# Editing a nanobody against an HMG box protein

The starting design is a nanobody that sits against a largely helical surface of an HMG box domain-containing protein from Diversispora epigaea.

Target: MSTKKKVETIIVKFSPKIGIQVPVPTLDYIRQNNLDSMSNRSDTFFYNAAYMLFFNTLQKSVRTNSKIQDNNLALASVIAWRKASNEYRLEFARLAREVGIDN

Starting nanobody: EVQLVESGGGLVQPGGSLRLSCTASGMISDVLASGWYRQAPGNQRELAATINMFGMKIYADSVKGRFTISRDKNTVYLQMNSLKPEDTAVYYCHLFVEVSDDIYESYWGQGTQVTVSS

This is the structural model for those sequences.
């Protein structure tokens, strides 16, 4: 009956030997790093704010690791997002609402 | 069985534009990403542009600002502007699909030639 909220972390794999840890970020980290930016926004009709926040978080982590080429982000992020737990995805949905990009 | 039909290639002068299209037919369940790869003679096939199922786009540095990828239902498009001789290549449509849990497949078009020459 003691429950301690844990920050869930997933590993986004780019190859069998290369993975990037992606914890759920804090609001302060999101704002300090402009992870709510719409610069990567698609011209599609659908807008998934939770995924976009996740993508921007992953992209930030990749930019600090010179072993990973950006051209793999689109696919690796989709695979990882689809395999993530519902709780992990819900955390990003909550964060997107809190920063005002989900409305 | 998935079939990809590409069109829009051809011969164009430098500075010109072309629009490639690729329409997928057949039973396709989970397309995770669609895109265009290109291969010039003597080179390996390289990514030009990709768009994933959530609409996020990635471009090769060599085409950023000149090429625009888009998708409408089962068709993926590549608008190529300000074409240069170094864009000369065979362009291949590519679909990345999850065919069953954690099993992925790539589907490739036949390729369409783009030639940029005076």
């Amino acid at each position: 009956m003691s429950t301690k909220k844990k920050v869930e972390t997933i590993i986004v794999k780019f190859s069998p030997k290369i993975g990037i840890q992606v914890p759920v970020p804090t609001l302060d980290y999101i704002r300090q790093n402009n992870l709510d930016s719409m610069s990567n926004r698609s011209d599609t009709f659908f807008y998934n704010a939770a995924y976009m926040l996740f993508f921007n978080t992953l992209q930030k982590s990749v930019r600090t690791n010179s072993k990973i080429q950006d051209n793999n982000l689109a696919l690796a992020s989709v695979i990882a997002w689809r395999k993530a737990s519902n709780e992990y995805r819900l955390e990003f949905a909550r964060l997107a609402r809190e920063v005002g990009i989900d409305n | 069985e998935v079939q990809l039909v590409e069109s829009g290639g051809g011969l164009v002068q430098p500075g010109g534009s072309l629009r490639l299209s690729c329409t997928a037919s057949g039973m396709i369940s989970d397309v995770l990403a669609s895109g265009w790869y290109r291969q010039a003679p003597g080179n390996q096939r390289e990514l030009a542009a990709t768009i994933n199922m959530f609409g996020m786009k990635i471009y090769a540095d060599s085409v950023k600002g000149r090429f625009t990828i888009s998708r409408d239902k089962n068709t993926v498009y590549l608008q190529m502007n300000s074409l240069k001789p170094e864009d000369t290549a065979v362009y291949y449509c590519h679909l990345f699909v999850e065919v069953s849990d954690d099993i992925y497949e790539s589907y490739w078009g036949q390729g369409t030639q783009v030639t940029v020459s005076s």

Numbering runs sequentially along each chain, without an antibody scheme. Every structure and binding effect here is a computed prediction, however believable, and none is measured.

In the binder's CDR2, Phe54 lies against target Asn48, Tyr51, Val78 and Trp81, while Asn52 hydrogen-bonds to target Tyr51 and the Ala74 backbone. Binder Leu32, Phe96 and Tyr104 cover a hydrophobic stretch of target helix from Leu75 to Ile79. Binder Asp30 and Glu98 form salt bridges with target Arg82, and binder Asp102 with target Lys83.

Each trial edits the reference, the best binder design so far, and is compared with it.

## Trial 1: F54M, M56V, K57N

Q: What do F54M, M56V and K57N do in CDR2?

A: Together they are predicted to be neutral, and the reference stays. Binder Met54 keeps target Asn48 and Tyr51 but loses Val78 and Trp81. Binder Val56 trades target Asn40 for Met52, and binder Asn57 replaces a salt bridge to target Asp43 with a backbone hydrogen bond to Asn40. Gains may offset losses.

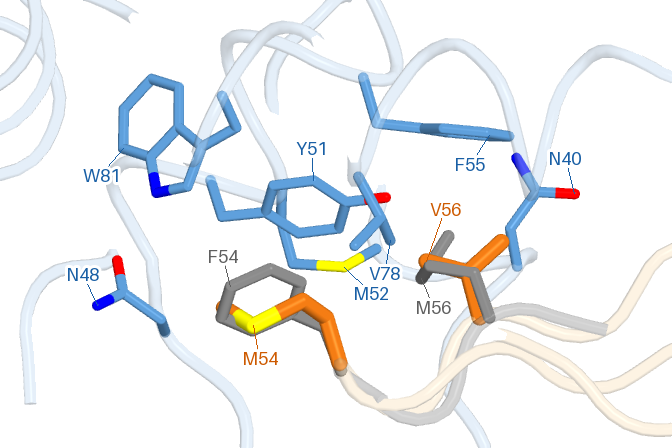
F54M and M56V near target Tyr51, Met52 and Trp81, with old side chains gray, new ones orange and target residues blue. In every panel, a dashed line is a polar contact in that particular model; the discussion ignores those that don't recur across predictions.

## Trial 2: F54L, M56E, Y104N

Q: How do F54L, M56E and Y104N fare?

A: The variant ranks far lower, with no reliable binding pose. A charge beside target Tyr51 and Phe55 may be costly, but two aromatic rings also disappear, so the cause is unresolved.

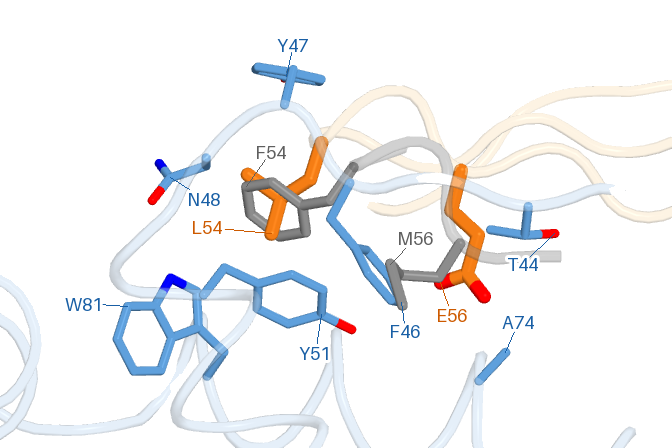
F54L and M56E with target Asn48, Tyr51 and Trp81.

## Trial 3: L32M, M56I, V97I

Q: What comes of the hydrophobic edits L32M, M56I and V97I?

A: They give a predicted gain and form the new reference. Binder Met32 trades target Leu75 for Ile79, and binder Ile56 adds target Met52 to Asn40, Tyr51 and Phe55. Binder position 97 still makes no lasting contact, and Lys57 loses its salt bridge. Better hydrophobic fit is plausible, though no edit is isolated.

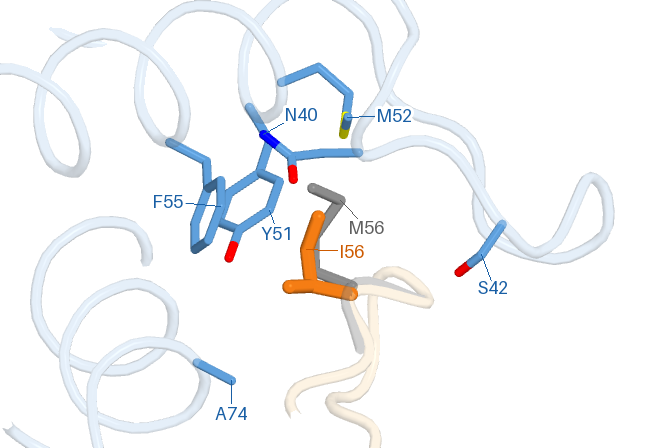
M56I with target Asn40, Tyr51, Met52 and Phe55.

## Trial 4: G55N, I56A, F96L

Q: Where do G55N, I56A and F96L lead?

A: To a large predicted loss. Binder Ala56 gives up target Asn40 and Met52, and binder Leu96 gives up target Ile79. Binder Asn55 rests on target Ser42 and Phe46 without glycine's backbone hydrogen bond. Thinner hydrophobic coverage may contribute, as may binder Lys64 approaching the similarly charged target Arg63.

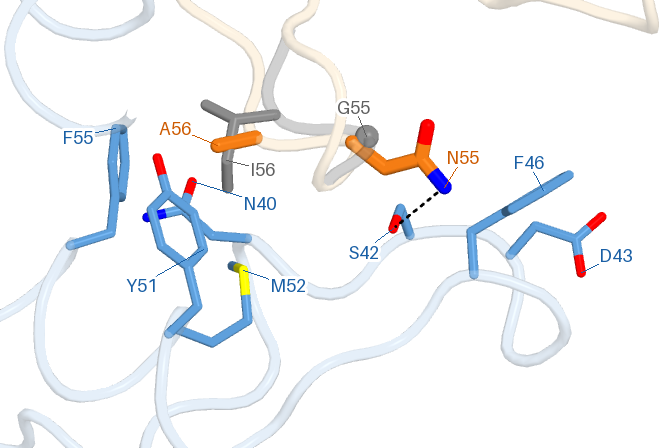
I56A and G55N with target Ser42, Phe46, Tyr51 and Met52.

## Trial 5: D30S, A33Q, S106N

Q: What follows from D30S, A33Q and S106N?

A: This is a better predicted binder and becomes the reference. Binder Gln33 lies against target Leu75, which alanine only grazed, and binder Met53 gains target Arg82. Binder Ser30 drops the Arg82 salt bridge, and position 106 stays off the interface. Added packing may outweigh the lost charge pair.

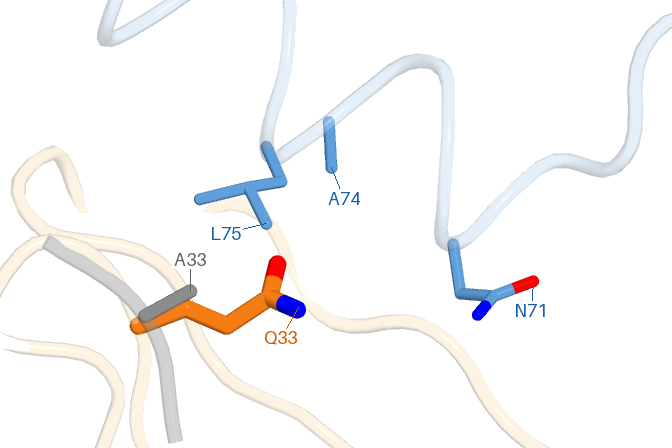
A33Q with target Asn71, Ala74 and Leu75.

## Trial 6: F54S

Q: What does F54S do alone?

A: It is predicted to be severely damaging. Binder Ser54 keeps target Tyr51 but loses Asn48, Val78, Trp81 and a backbone hydrogen bond to Ser42. Serine is probably too small for this pocket.

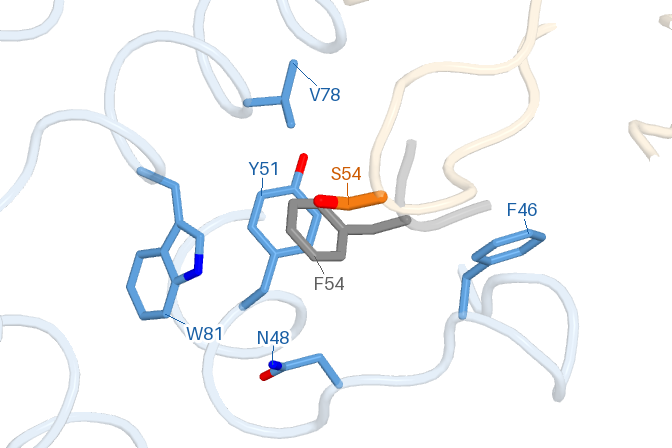
F54S with target Asn48, Tyr51, Val78 and Trp81.

## Trial 7: G55V

Q: How does adding a side chain with G55V compare?

A: It is predicted to be tolerated, leaving the reference unchanged. Glycine only brushes target Ser42 and Asp43, and valine only brushes Ser42 and Phe46, suggesting little is at stake.

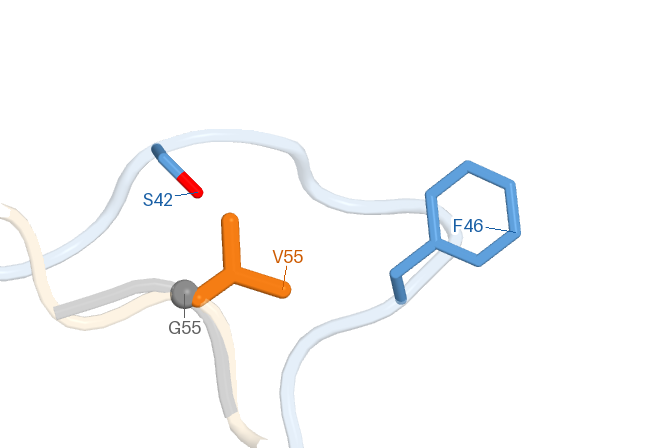
G55V with target Ser42 and Phe46.

## Trial 8: N52L, I56L, D102F

Q: What happens with N52L, I56L and D102F?

A: The design ranks far lower. Binder Leu52 cannot make asparagine's hydrogen bonds to target Tyr51 and Ala74, and binder Leu56 loses Ala74. Binder Phe102 touches target Lys83 without a salt bridge. The missing polar pairings are likely causes.

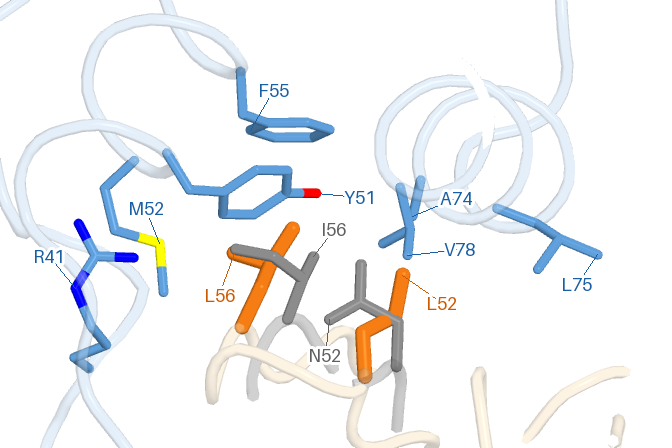
I56L and N52L with target Tyr51, Phe55, Ala74 and Val78.

## Trial 9: F54Y

Q: What does the added hydroxyl of F54Y change?

A: The edit is predicted to be neutral and is not kept. Binder Tyr54 loses target Asn48 and the Ser42 hydrogen bond but still meets Tyr51, Val78 and Trp81. Its ring apparently fills the pocket adequately.

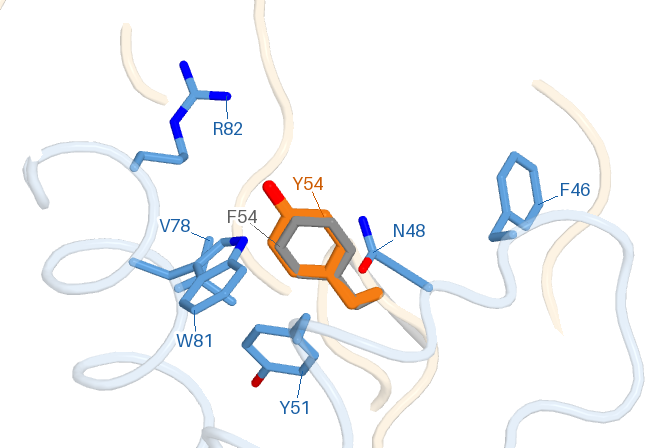
F54Y with target Tyr51, Val78 and Trp81.

## Trial 10: N52G, F54I, F96Y

Q: How do N52G, F54I and F96Y combine?

A: They bring a large predicted loss, and the binder's placement is uncertain. Removing both the hydrogen-bonding amide and the ring beside target Tyr51 could undermine CDR2, but the effects cannot be separated.

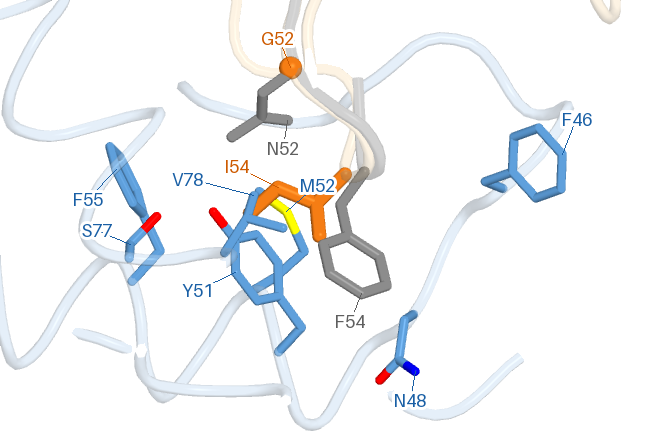
F54I and N52G, laid onto the earlier design's pose, with target Tyr51 and Val78.

## Trial 11: F54I, G55Q, I58E

Q: What about F54I with G55Q and I58E?

A: This is a far poorer predicted binder, without a dependable pose. Branched isoleucine may fit the pocket badly, or glutamate may be repelled by target Asp70, which binder Ile58 touches.

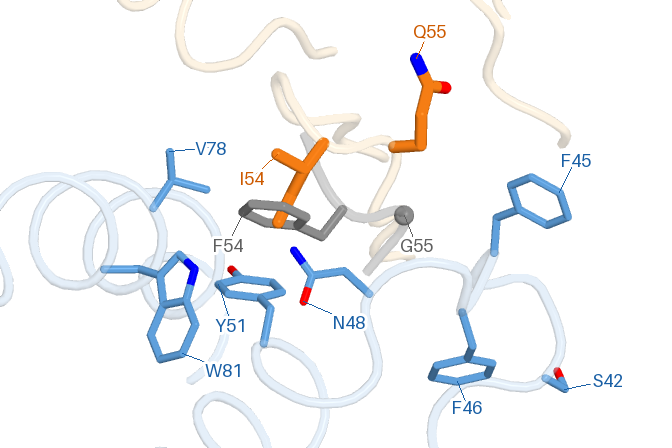
F54I and G55Q with target Ser42, Tyr51 and Trp81.

## Trial 12: F96Y, D102R, Y104R

Q: How does CDR3 respond to F96Y, D102R and Y104R?

A: The set is predicted to be deleterious. Binder Tyr96 keeps target Leu75, but binder Arg102 loses the salt bridge to target Lys83, and binder Arg104 hardly reaches target Ile79. Positive charges probably suit this basic end of the helix poorly.

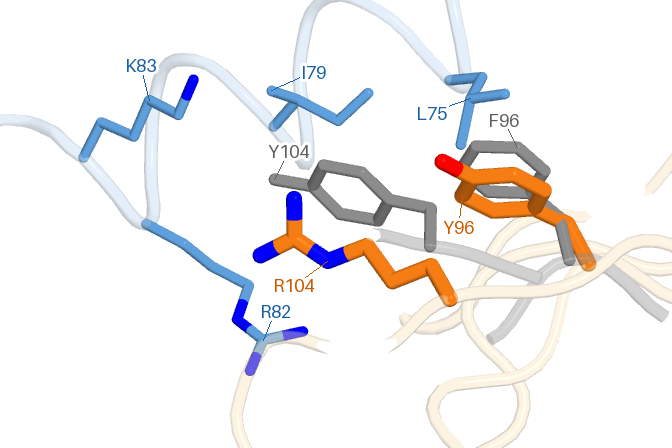
Y104R and F96Y with target Leu75, Ile79, Arg82 and Lys83.

## Trial 13: F54T

Q: What is the effect of F54T?

A: It ranks far lower. Binder Thr54 hydrogen-bonds to target Tyr51 but leaves Asn48, Val78 and Trp81. As with serine, a short polar side chain seems unable to replace the ring's bulk.

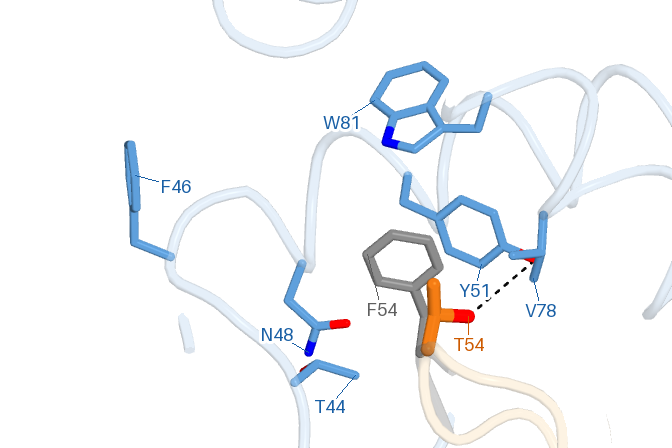
F54T with target Asn48, Tyr51, Val78 and Trp81.

## Trial 14: I58N

Q: What does the polar edit I58N do?

A: It ranks about level, so the reference stands. Binder Asn58 only skims target Asp70, Asn71 and Ala74, where isoleucine packed. That packing appears dispensable.

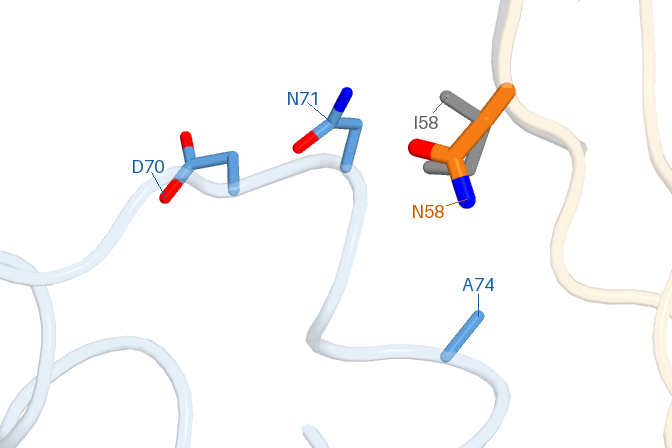
I58N with target Asp70, Asn71 and Ala74.

## Trial 15: D102E

Q: How does the longer acid of D102E fare?

A: It is predicted to be neutral and is not adopted. Binder Glu102 keeps the salt bridge to target Lys83 and adds packing there, while binder Tyr104 loses target Ile79. Either acid seems to serve.

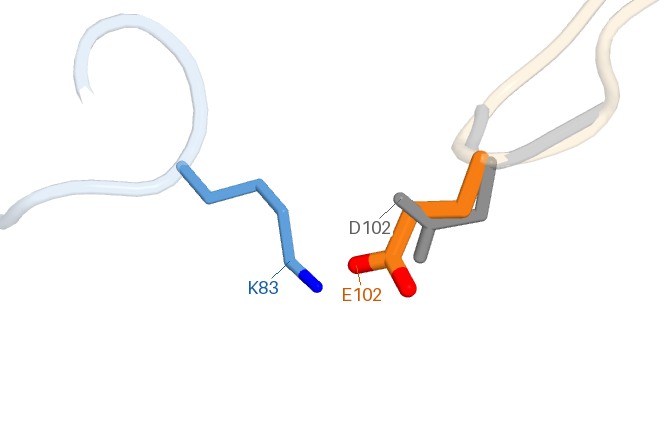
D102E with target Lys83.

## Trial 16: F96M

Q: What happens when F96M replaces a ring with a flexible chain?

A: The edit is predicted to be tolerated, with no change of reference. Binder Met96 covers target Leu75 as phenylalanine did, suggesting that this contact needs no ring.

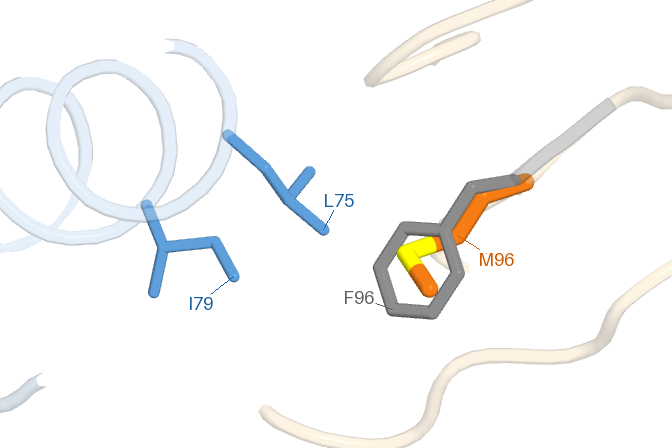
F96M with target Leu75 and Ile79.

## Trial 17: I58A

Q: Where does shortening a side chain with I58A lead?

A: It is predicted to be beneficial and gives the new reference. Binder Ala58 keeps target Asp70 and Asn71 but loses Ala74. Binder Thr50 gains target Asn71, binder Gln33 hydrogen-bonds to that residue's backbone, and binder Met32 regains target Ile79. Less bulk may let the surfaces settle together, though these contacts also appear in variants that rank no higher.

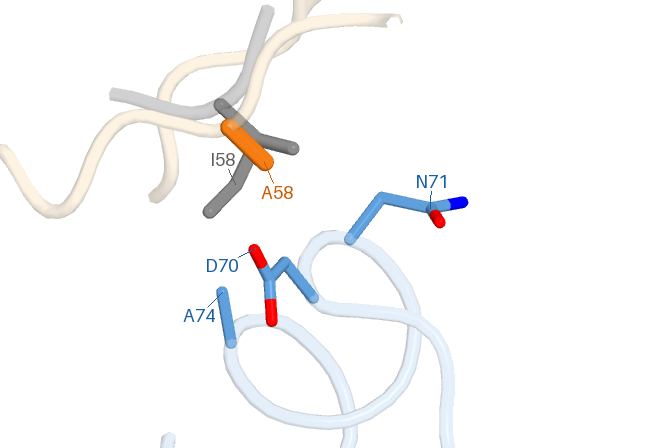
I58A with target Asp70, Asn71 and Ala74.

## Trial 18: N52S, G55L, F96W

Q: What results from N52S, G55L and F96W?

A: The variant ranks lower. Binder Ser52 loses the hydrogen bonds to target Tyr51 and Ala74. Binder Leu55 gains target Asp43 and a backbone hydrogen bond to Thr44, while binder Trp96 keeps target Leu75. The new loop contacts apparently cannot compensate.

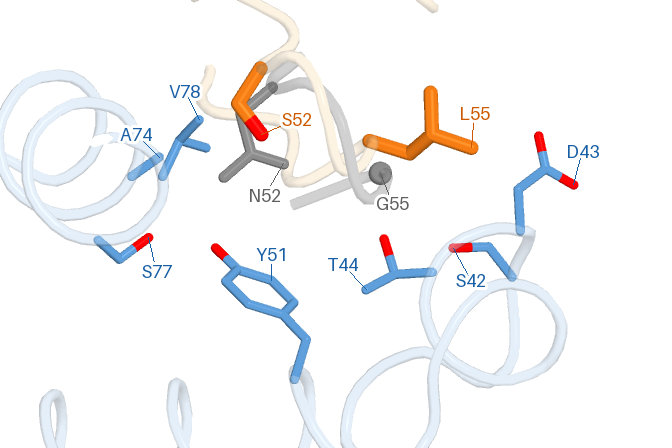
N52S and G55L with target Thr44, Tyr51 and Ala74.

## The final design

The best design, from trial 17, carries D30S, L32M, A33Q, M56I, I58A, V97I and S106N. It ranks far higher than the start, with a confidently predicted interface.

Final nanobody: EVQLVESGGGLVQPGGSLRLSCTASGMISSVMQSGWYRQAPGNQRELAATINMFGIKAYADSVKGRFTISRDKNTVYLQMNSLKPEDTAVYYCHLFIEVSDDIYENYWGQGTQVTVSS

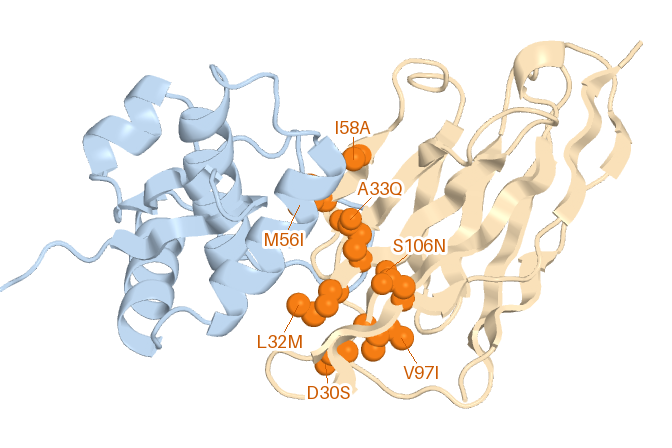
The final complex, with the target pale blue, the binder pale orange and side chains that differ from the start as orange spheres.

## What this target wants

The predictions favor a large side chain at binder position 54, against target Tyr51, Val78 and Trp81. Phenylalanine and tyrosine both serve, and methionine is tolerated alongside other edits. They also favor hydrogen-bonding asparagine at binder 52, although its replacements are never tested alone.

Around this core, the favored binder has isoleucine at 56 against target Met52 and Phe55, and small alanine at 58. Binder Met32, Gln33, Tyr104 and phenylalanine or methionine at 96 cover target Leu75 to Ile79. Acids at binder 98 and 102 pair with target Arg82 and Lys83.

The clearest thing to avoid is a small polar residue at binder 54. Combined edits also argue against branched aliphatic residues there, alanine or glutamate at 56, and positive charges at 102 and 104.